User: The target is a YraN family protein from Moraxellaceae.

Target sequence: MDTIRTPQQQLGDWAEQCATYHAQQQGFHLITQNYHCRGGELDLVLVKNQLLVFMEVKARSNQHYGLASEMLTASKQKKMMKAIQHFLQHYPEYANYDYRFDLFAIQFQYSTQNTINLLQQHRPIPYHYEWIEHAFLWQD

Starting nanobody, numbered sequentially along the chain: QVQLQESGGGLVQAGGSLRLSCAASGNISSFFLMGWYRQAPGKEREFVAAIFSSGGTMYADSVKGRFTISRDNAKNTVYLQMNSLKPEDTAVYYCASRSYGYWGQGTQVTVSS

Predicted starting complex, target first:
């Protein structure tokens, strides 16, 4: 099990690759992905000039309704905050940068299972996306 | 939107101390990471210290052990305690919200020899 990626994990990997591609088209460079610390995780860490972007990537099937910004729970934001603090303290070369917290929300055209089927068949995956700058809201 | 106002700057002799304050207004969510920066004449603005909402801190090597950043969440205020001041600490000191790119107007600190 540890050596085999589940279909859901493969879809998550695809979504992160998709977000990375769109960020690179906007001039960002990927610093790291899937950064972990005790109690926290960051999907993507990106840089452009002196702007460091911490990006959360979320994917939803065609059955999801509502604003993309509602995909960030308070619990998720807390884990993200912990990981951002750990990252900045561990990489002091970014201390003089501006920081931004973004959400990259992917809306698949089809259901989760049909999207997974397309992925496993190596077929194109239709999607829409919304890139929400400054999406991170601090809540105590 | 966040508004930032620094205070506490002034003239002090080398070896002395000053305490800077940064009062923040507006949405508390932008207070996750606050920092102090300084700019001396003819130099680029440089990082001094930052504090997270958790209480975690970061310091530039040039100020470690002499400066202490702190915050009072109830007052939405960030402080910079500056001890053992040196003439090279002379600068305009700025408070900033890193999340939104908001900057205060700055407060002058002048350290005489």
């Amino acid at each position: 099990m540890d050596t085999i990626r589940t279909p859901q994990q493969q879809l998550g990997d695809w979504a992160e690759q998709c977000a990375t591609y769109h960020a690179q088209q906007q001039g960002f460079h990927l610093i790291t992905q899937n950064y972990h610390c005790r109690g926290g995780e960051l999907d993507l860490v990106l840089v452009k000039n002196q702007l460091l972007v911490f990006m959360e990537v979320k994917a939803r099937s065609n059955q999801h309704y509502g604003l993309a910004s509602e995909m960030l729970t308070a619990s998720k934001q807390k884990k993200m905050m912990k990981a951002i603090q750990h990252f900045l303290q561990h990489y002091p070369e970014y201390a003089n940068y501006d920081y931004r917290f973004d959400l990259f929300a992917i809306q698949f055209q089809y259901s989760t299972q049909n999207t997974i089927n397309l992925l496993q068949q190596h077929r194109p995956i239709p999607y829409h996306y919304e890139w929400i700058e400054h999406a991170f809201l601090w809540q105590d | 939107q966040v508004q930032l106002q620094e205070s506490g700057g002034g003239l002090v002799q080398a070896g002395g101390s000053l305490r800077l304050s940064c009062a923040a207004s507006g949405n508390i969510s932008s207070f996750f990471l606050m920092g102090w920066y300084r700019q001396a004449p003819g130099k680029e603005r440089e990082f001094v210290a930052a504090i997270f909402s958790s209480g975690g801190t970061m310091y530039a090597d040039s100020v470690k052990g002499r400066f202490t950043i702190s915050r009072d969440n109830a007052k939405n205020t960030v402080y910079l305690q500056m001890n053992s001041l040196k003439p090279e600490d002379t600068a305009v000191y700025y408070c900033a919200s890193r999340s939104y790119g908001y900057w205060g107007q700055g407060t002058q600190v002048t350290v005489s020899s």

Reply: All structures and binding effects discussed here are model predictions, not experimental measurements.

User: The first trial is M58K. The binder's Met58, in CDR2, rests against the target's Leu88 and Ala95. What happens?

Reply: Predicted binding is much weaker, and the model cannot place the binder reliably. Leucine and alanine offer a nonpolar surface, which probably suits methionine but gives lysine's charge no partner. The starting design remains the best so far.

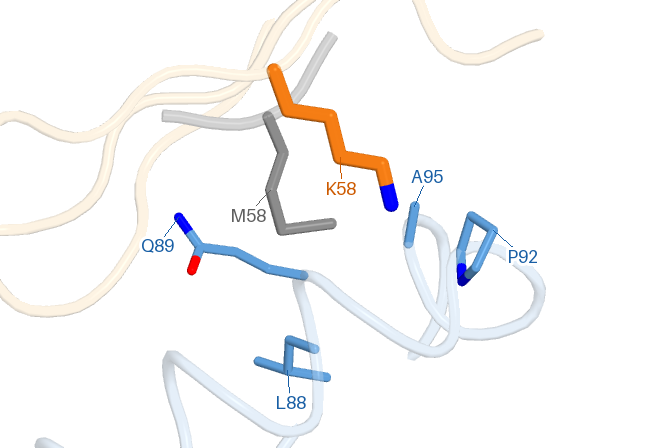
M58K beside the target's Leu88, Gln89, Pro92 and Ala95, with the old side chain gray, the new one orange and target residues blue. Throughout, dashed lines are the polar contacts of just the one model drawn; the text follows the consensus of the predictions, so the two can differ.

User: What about F52S? Phe52, also in CDR2, lies against Gln85, Leu88 and Gln89 on a target helix.

Reply: Computed binding goes down sharply, with no dependable bound structure. Serine is probably too small to cover the stretch of helix beneath the ring. Phe52 stays.

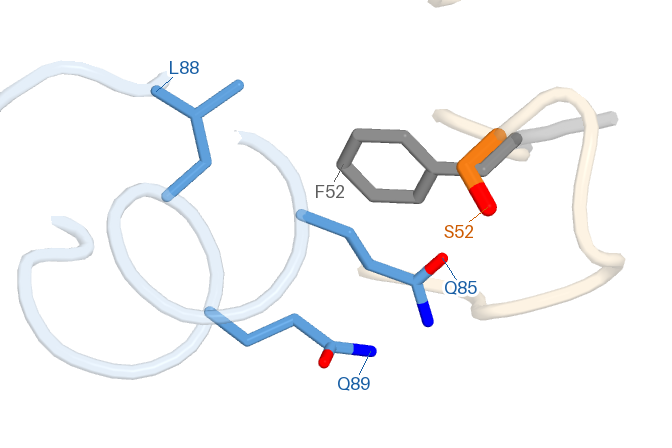
F52S laid onto the earlier pose, with the target's Gln85, Leu88 and Gln89.

User: Next come F31S and R98I together. Phe31, in CDR1, only grazes the target's Trp138. Arg98, in CDR3, hydrogen-bonds to the target's backbone at Ala95 and Tyr97, forms a salt bridge with its Asp98 and leans on its Tyr99.

Reply: The pair brings a large predicted loss and leaves the binder's position uncertain, so both are dropped. Isoleucine can supply neither arginine's charge nor its side-chain hydrogen bonds, making it the likelier cause, though this trial cannot separate the mutations.

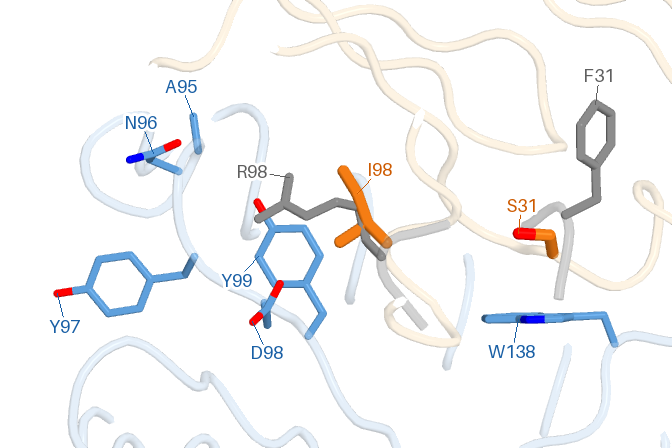
F31S and R98I laid onto the earlier pose, with the target's Ala95 to Tyr99 and Trp138.

User: How do F32I and S99N fare? Phe32, in CDR1, nestles against the target's Met81, Ile84 and Trp138, while Ser99, in CDR3, touches its Phe101.

Reply: The modelled interaction gets far weaker, and no trustworthy arrangement emerges. Branched isoleucine may fit that hydrophobic patch less well than a flat ring, and asparagine may sit poorly by the target's Phe101. Either could be responsible, and neither is kept.

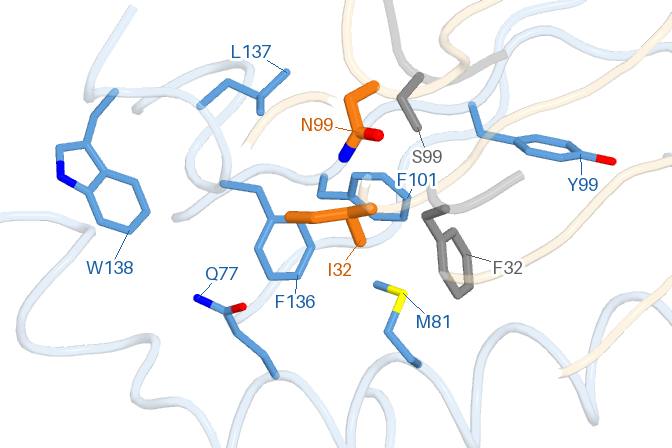
F32I and S99N near the target's Met81, Tyr99, Phe101 and Trp138.

User: Suppose the trial is R98H with Y100H. Arg98 has its salt bridge to the target's Asp98 and its backbone hydrogen bonds, while the binder's Tyr100 makes no lasting target contact.

Reply: Predicted binding falls steeply, with no settled position for the binder. Histidine is shorter than arginine and mostly uncharged at neutral pH, so it probably cannot maintain those polar links. Y100H may contribute too, and both are set aside.

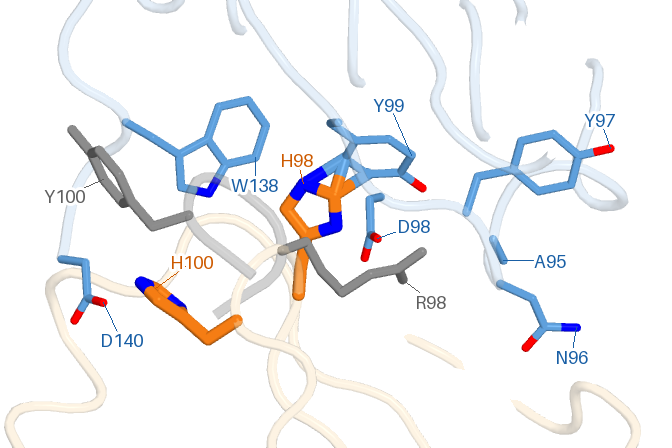
R98H and Y100H with the target's Ala95 to Tyr99, Trp138 and Asp140.

User: What does F52W do where Phe52 covers the target's Gln85, Leu88 and Gln89?

Reply: It causes a large predicted loss, and the model is unsure how the proteins meet. Tryptophan is still aromatic, but its double ring may be too bulky here. Alongside the serine result, this suggests that size and shape both matter.

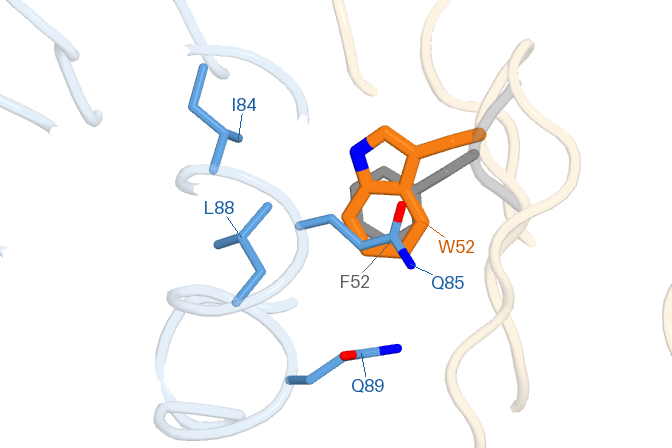
F52W beside the target's Ile84, Gln85, Leu88 and Gln89.

User: And F52R, replacing the same ring on that helix?

Reply: Computed binding again drops heavily, without a reliable pose. Arginine could in principle hydrogen-bond to the target's glutamines, but it brings charge near Leu88 and probably covers the helix less snugly. Phenylalanine is retained.

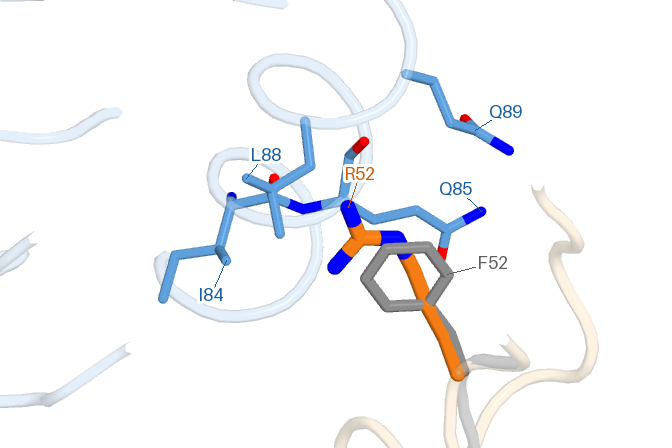
F52R laid onto the earlier pose, with the target's Ile84, Gln85, Leu88 and Gln89.

User: Now R98G alone, at the arginine that reaches the target's Ala95, Tyr97, Asp98 and Tyr99.

Reply: Predicted binding is far weaker, and the complex is poorly defined. This time the loss belongs to position 98 alone. Glycine has no side chain to form the salt bridge or hydrogen bonds, and it may also loosen CDR3. Arg98 stays.

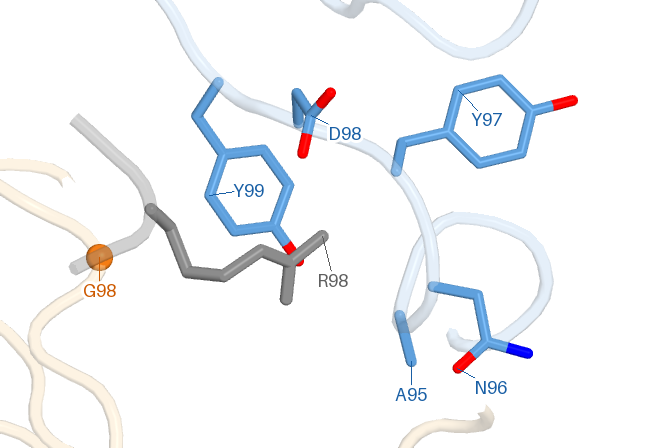
R98G opposite the target's Ala95 to Tyr99.

User: What about F32M, where Phe32 meets the target's Met81, Ile84 and Trp138?

Reply: The modelled interaction weakens greatly, and the binder finds no convincing placement. Methionine is hydrophobic too, so that property alone seems insufficient. The patch probably favors the broad, rigid face of phenylalanine over a flexible chain.

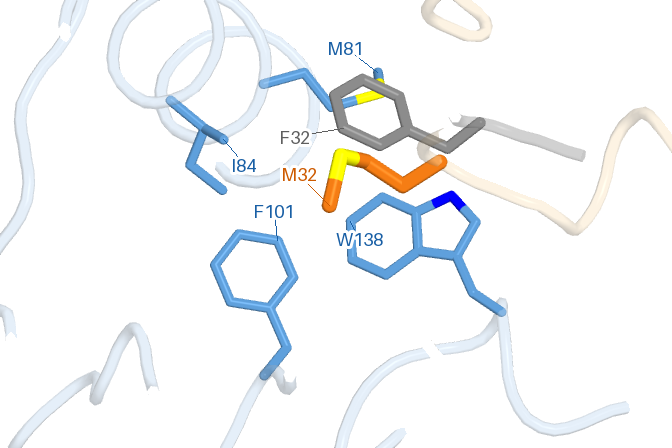
F32M among the target's Met81, Ile84, Phe101 and Trp138.

User: The next trial combines F32Y and R98S. Phe32 sits in that hydrophobic patch, and Arg98 pairs with the target's Asp98.

Reply: Together they give a large predicted loss, with no dependable model of the complex. Serine lacks arginine's reach and charge, which could be explanation enough given R98G. That leaves the effect of tyrosine unknown, and neither mutation is carried forward.

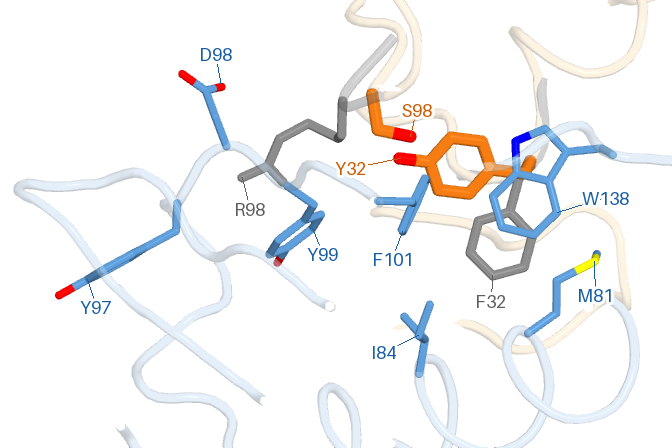
F32Y and R98S laid onto the earlier pose, with the target's Met81, Ile84, Asp98, Tyr99 and Trp138.

User: And F32Y with S99N? Phe32 contacts the target's Met81, Ile84 and Trp138, and Ser99 its Phe101.

Reply: Computed binding goes down a long way, and the pose is uncertain. Tyrosine's hydroxyl may be unwelcome among nonpolar side chains, but neither mutation has been tried alone, so the cause is unresolved. The starting design is still the best so far.

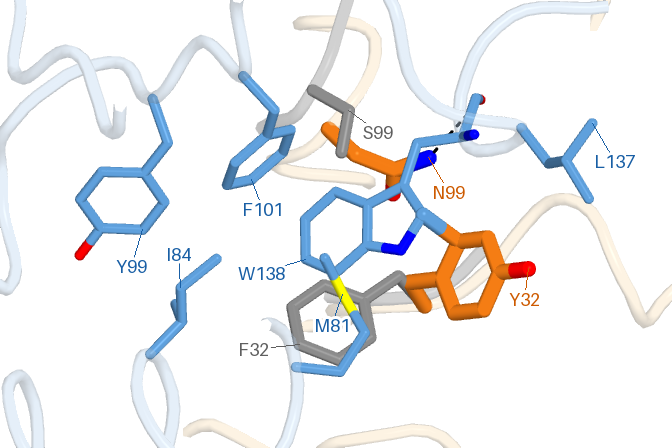
F32Y and S99N near the target's Met81, Ile84, Phe101 and Trp138.

User: How about S53V with Y100R? Ser53, in CDR2, just brushes the target's Met81, and Tyr100 has no steady partner on the target.

Reply: Predicted binding is stronger, and this becomes the best design so far. Val53 still only brushes Met81, while Arg100 lightly touches the target's Leu137 and Asp140. Elsewhere, the binder's Met58 gains contact with the target's Gln89, and Arg98 gains a hydrogen bond to its Asn96.

Valine may suit the nonpolar surroundings, and arginine may benefit from the nearby negative charge of Asp140. Their contacts are faint, though, and neither mutation can be credited separately.

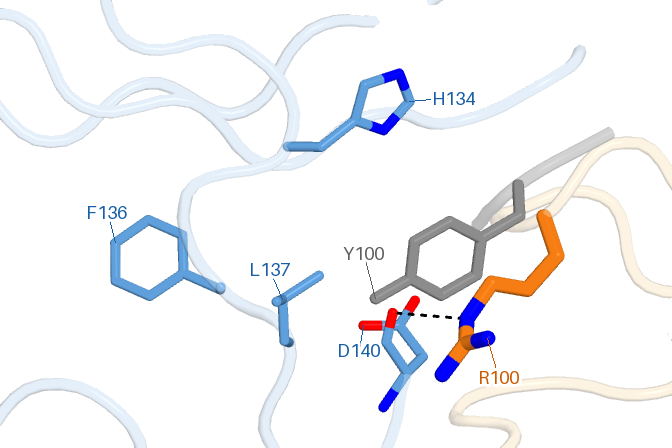
Y100R near the target's His134, Phe136, Leu137 and Asp140.

User: With those carried forward, what does M34I do? Met34, in CDR1, makes no sustained contact with the target.

Reply: There is a further predicted gain, so Ile34 joins Val53 and Arg100 in the best design so far. It makes no sustained target contact either, so contacts do not explain the result. This position usually points into a nanobody's core, where isoleucine might help steady the neighboring CDR1 residues.

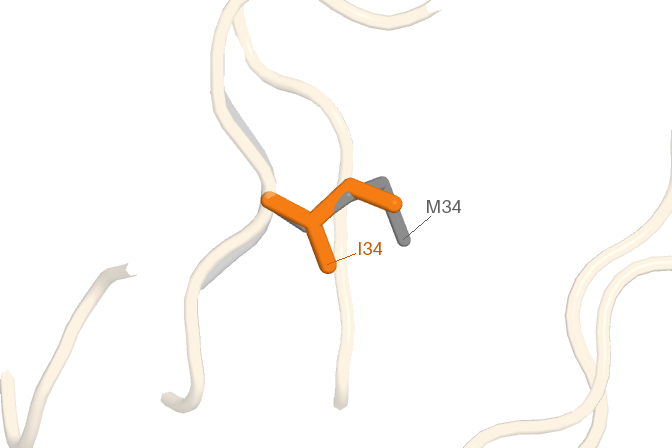
M34I, with no target residue close enough to be drawn.

User: Next are L33F and S99Q. Leu33, in CDR1, lies against the target's Tyr99, and the binder's Ser99 now touches both that tyrosine and the target's Phe101.

Reply: Computed binding is about the same, so the pair is not adopted. Phe33 keeps the contact with Tyr99, while Gln99 touches Phe101 but no longer Tyr99. The binder's Arg98 picks up a hydrogen bond to the backbone of the target's Tyr97. Both positions seem to allow some change, although opposing effects could be cancelling out.

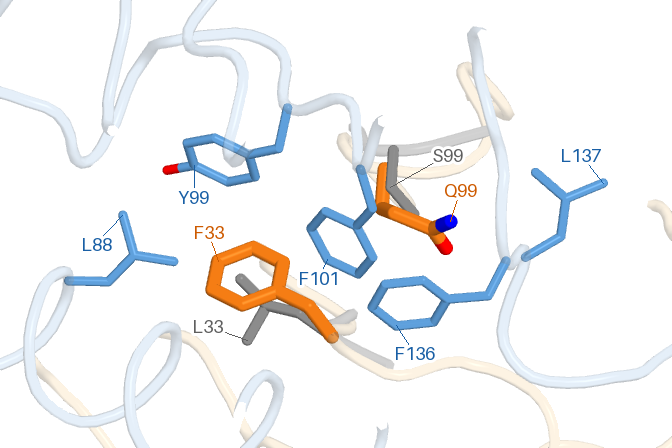
L33F and S99Q with the target's Leu88, Tyr99, Phe101, Phe136 and Leu137.

User: What about F31I with L33G? Phe31 skims the target's Trp138, and Leu33 rests on its Tyr99.

Reply: The modelled interaction gets much weaker, and the binder cannot be positioned with confidence. Glycine removes the hydrophobic bulk that both leucine and phenylalanine place against Tyr99, and may make CDR1 floppier. That is the likelier cause, but F31I cannot be cleared, and both are discarded.

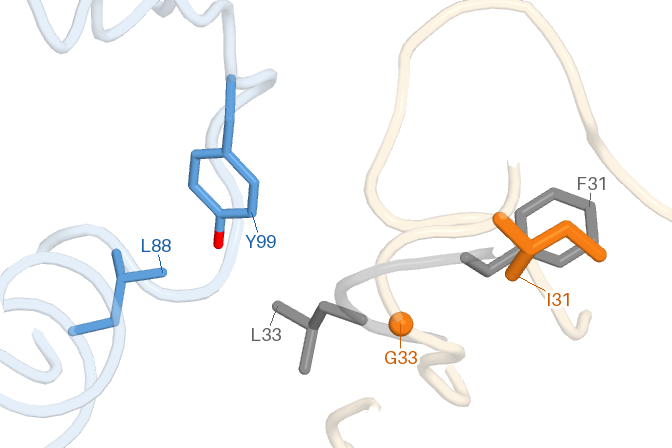
F31I and L33G laid onto the earlier pose, with the target's Leu88 and Tyr99.

User: Consider R98L. In the best design so far, Arg98 hydrogen-bonds to the target's Asn96, including its backbone, lies along its Tyr97, Asp98 and Tyr99, and keeps the salt bridge with Asp98.

Reply: A large predicted loss follows, with no clear binding pose. Leucine can mimic part of arginine's hydrocarbon stem but not its charged tip, which probably leaves the target's aspartate and nearby polar groups without a partner. Arg98 is retained.

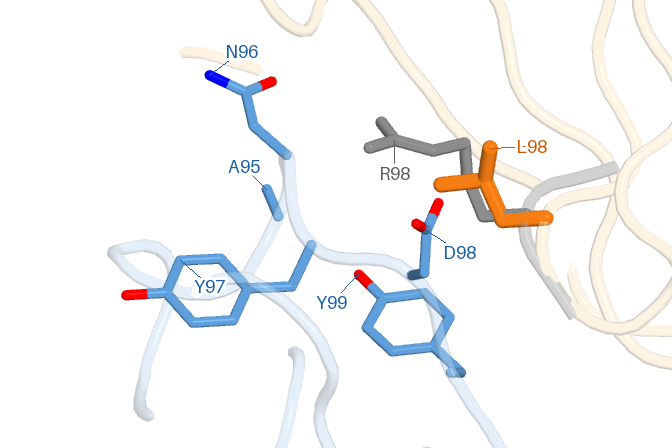
R98L facing the target's Ala95 to Tyr99.

User: And R98V, replacing the same links to the target's Asn96 through Tyr99?

Reply: Predicted binding is much weaker. Val98 still touches the target's Tyr99, but the salt bridge and hydrogen bonds are gone. The binder's Tyr37 also loses contact with the target's Asn96, and Met58 with its Gln89. This suggests that arginine's polar links help seat other parts of the interface, and the mutation is not kept.

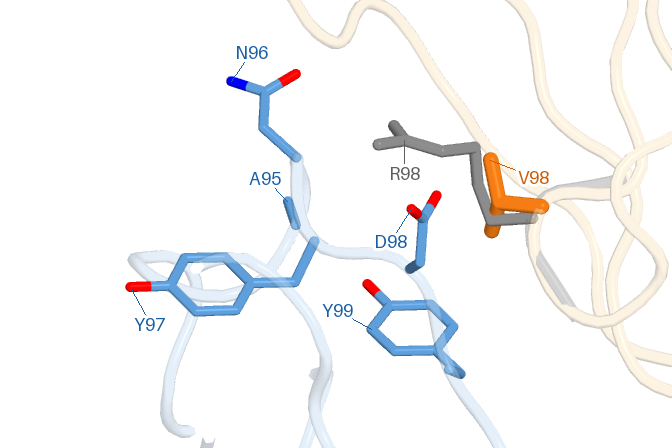
R98V facing the target's Ala95 to Tyr99.

User: What happens with F32S? Phe32 now contacts the target's Met81, Ile84, Gln85, Phe101 and Trp138.

Reply: Computed binding goes down markedly, and the model offers no reliable complex. Small, polar serine probably leaves this largely hydrophobic patch unfilled. As with methionine, the result points to a need for the ring's shape and area, so Phe32 stays.

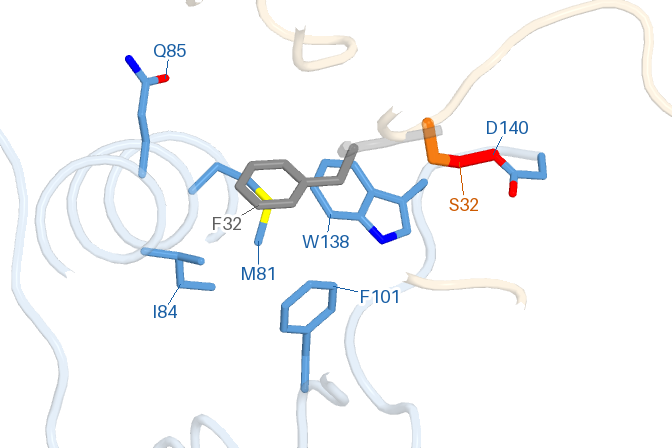
F32S with the target's Met81, Ile84, Gln85, Phe101, Trp138 and Asp140.

User: Which design is best overall, and what does this target want from a binder?

Reply: The best carries M34I, S53V and Y100R. Its predicted binding is far stronger than the starting design's, and its interface is modelled with confidence.

Final sequence: QVQLQESGGGLVQAGGSLRLSCAASGNISSFFLIGWYRQAPGKEREFVAAIFVSGGTMYADSVKGRFTISRDNAKNTVYLQMNSLKPEDTAVYYCASRSRGYWGQGTQVTVSS

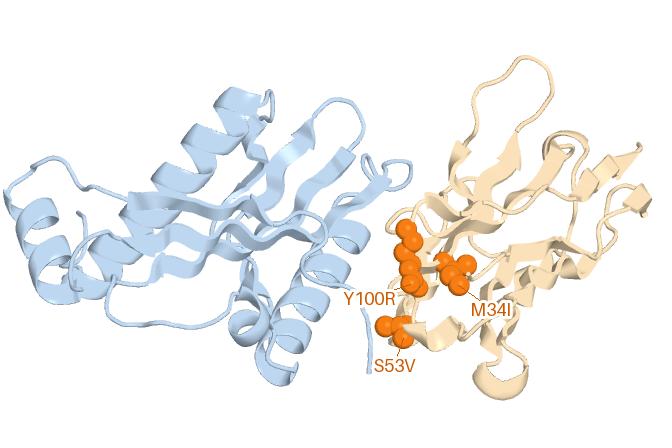
The final complex, with the target pale blue, the binder pale orange and the side chains that differ from the start as orange spheres.

The predictions favor phenylalanine at binder position 32, against the target's Met81, Ile84, Phe101 and Trp138, and at 52, over the helix bearing Gln85, Leu88 and Gln89. They favor arginine at 98, whose length and charge let it hydrogen-bond to the target's Asn96 and pair with its Asp98. Methionine suits 58, beside the target's Leu88 and Ala95. Position 33 appears to need a sizeable hydrophobic side chain against the target's Tyr99, while 99 accepts serine or, at least alongside Phe33, glutamine.

Around these, the modelled binder's Ser54 hydrogen-bonds to the target's Gln85, and its Ser29, Arg45 and Thr57 make backbone hydrogen bonds with Trp138, Asn96 and Gln89, respectively. Framework residues Tyr37 and Phe47 rest on the target's Asn96 and Ala95. None of these supporting positions is varied in the trials.

The predicted gains come from outside the main contacts: isoleucine at 34, and valine at 53 together with arginine at 100. In the final model, Val53 lies against the target's Trp138. The predictions favor exploring such peripheral positions while avoiding positive charge at 52 or 58, a much smaller or bulkier residue at 52, loss of the ring at 32, and loss of arginine's charge and reach at 98.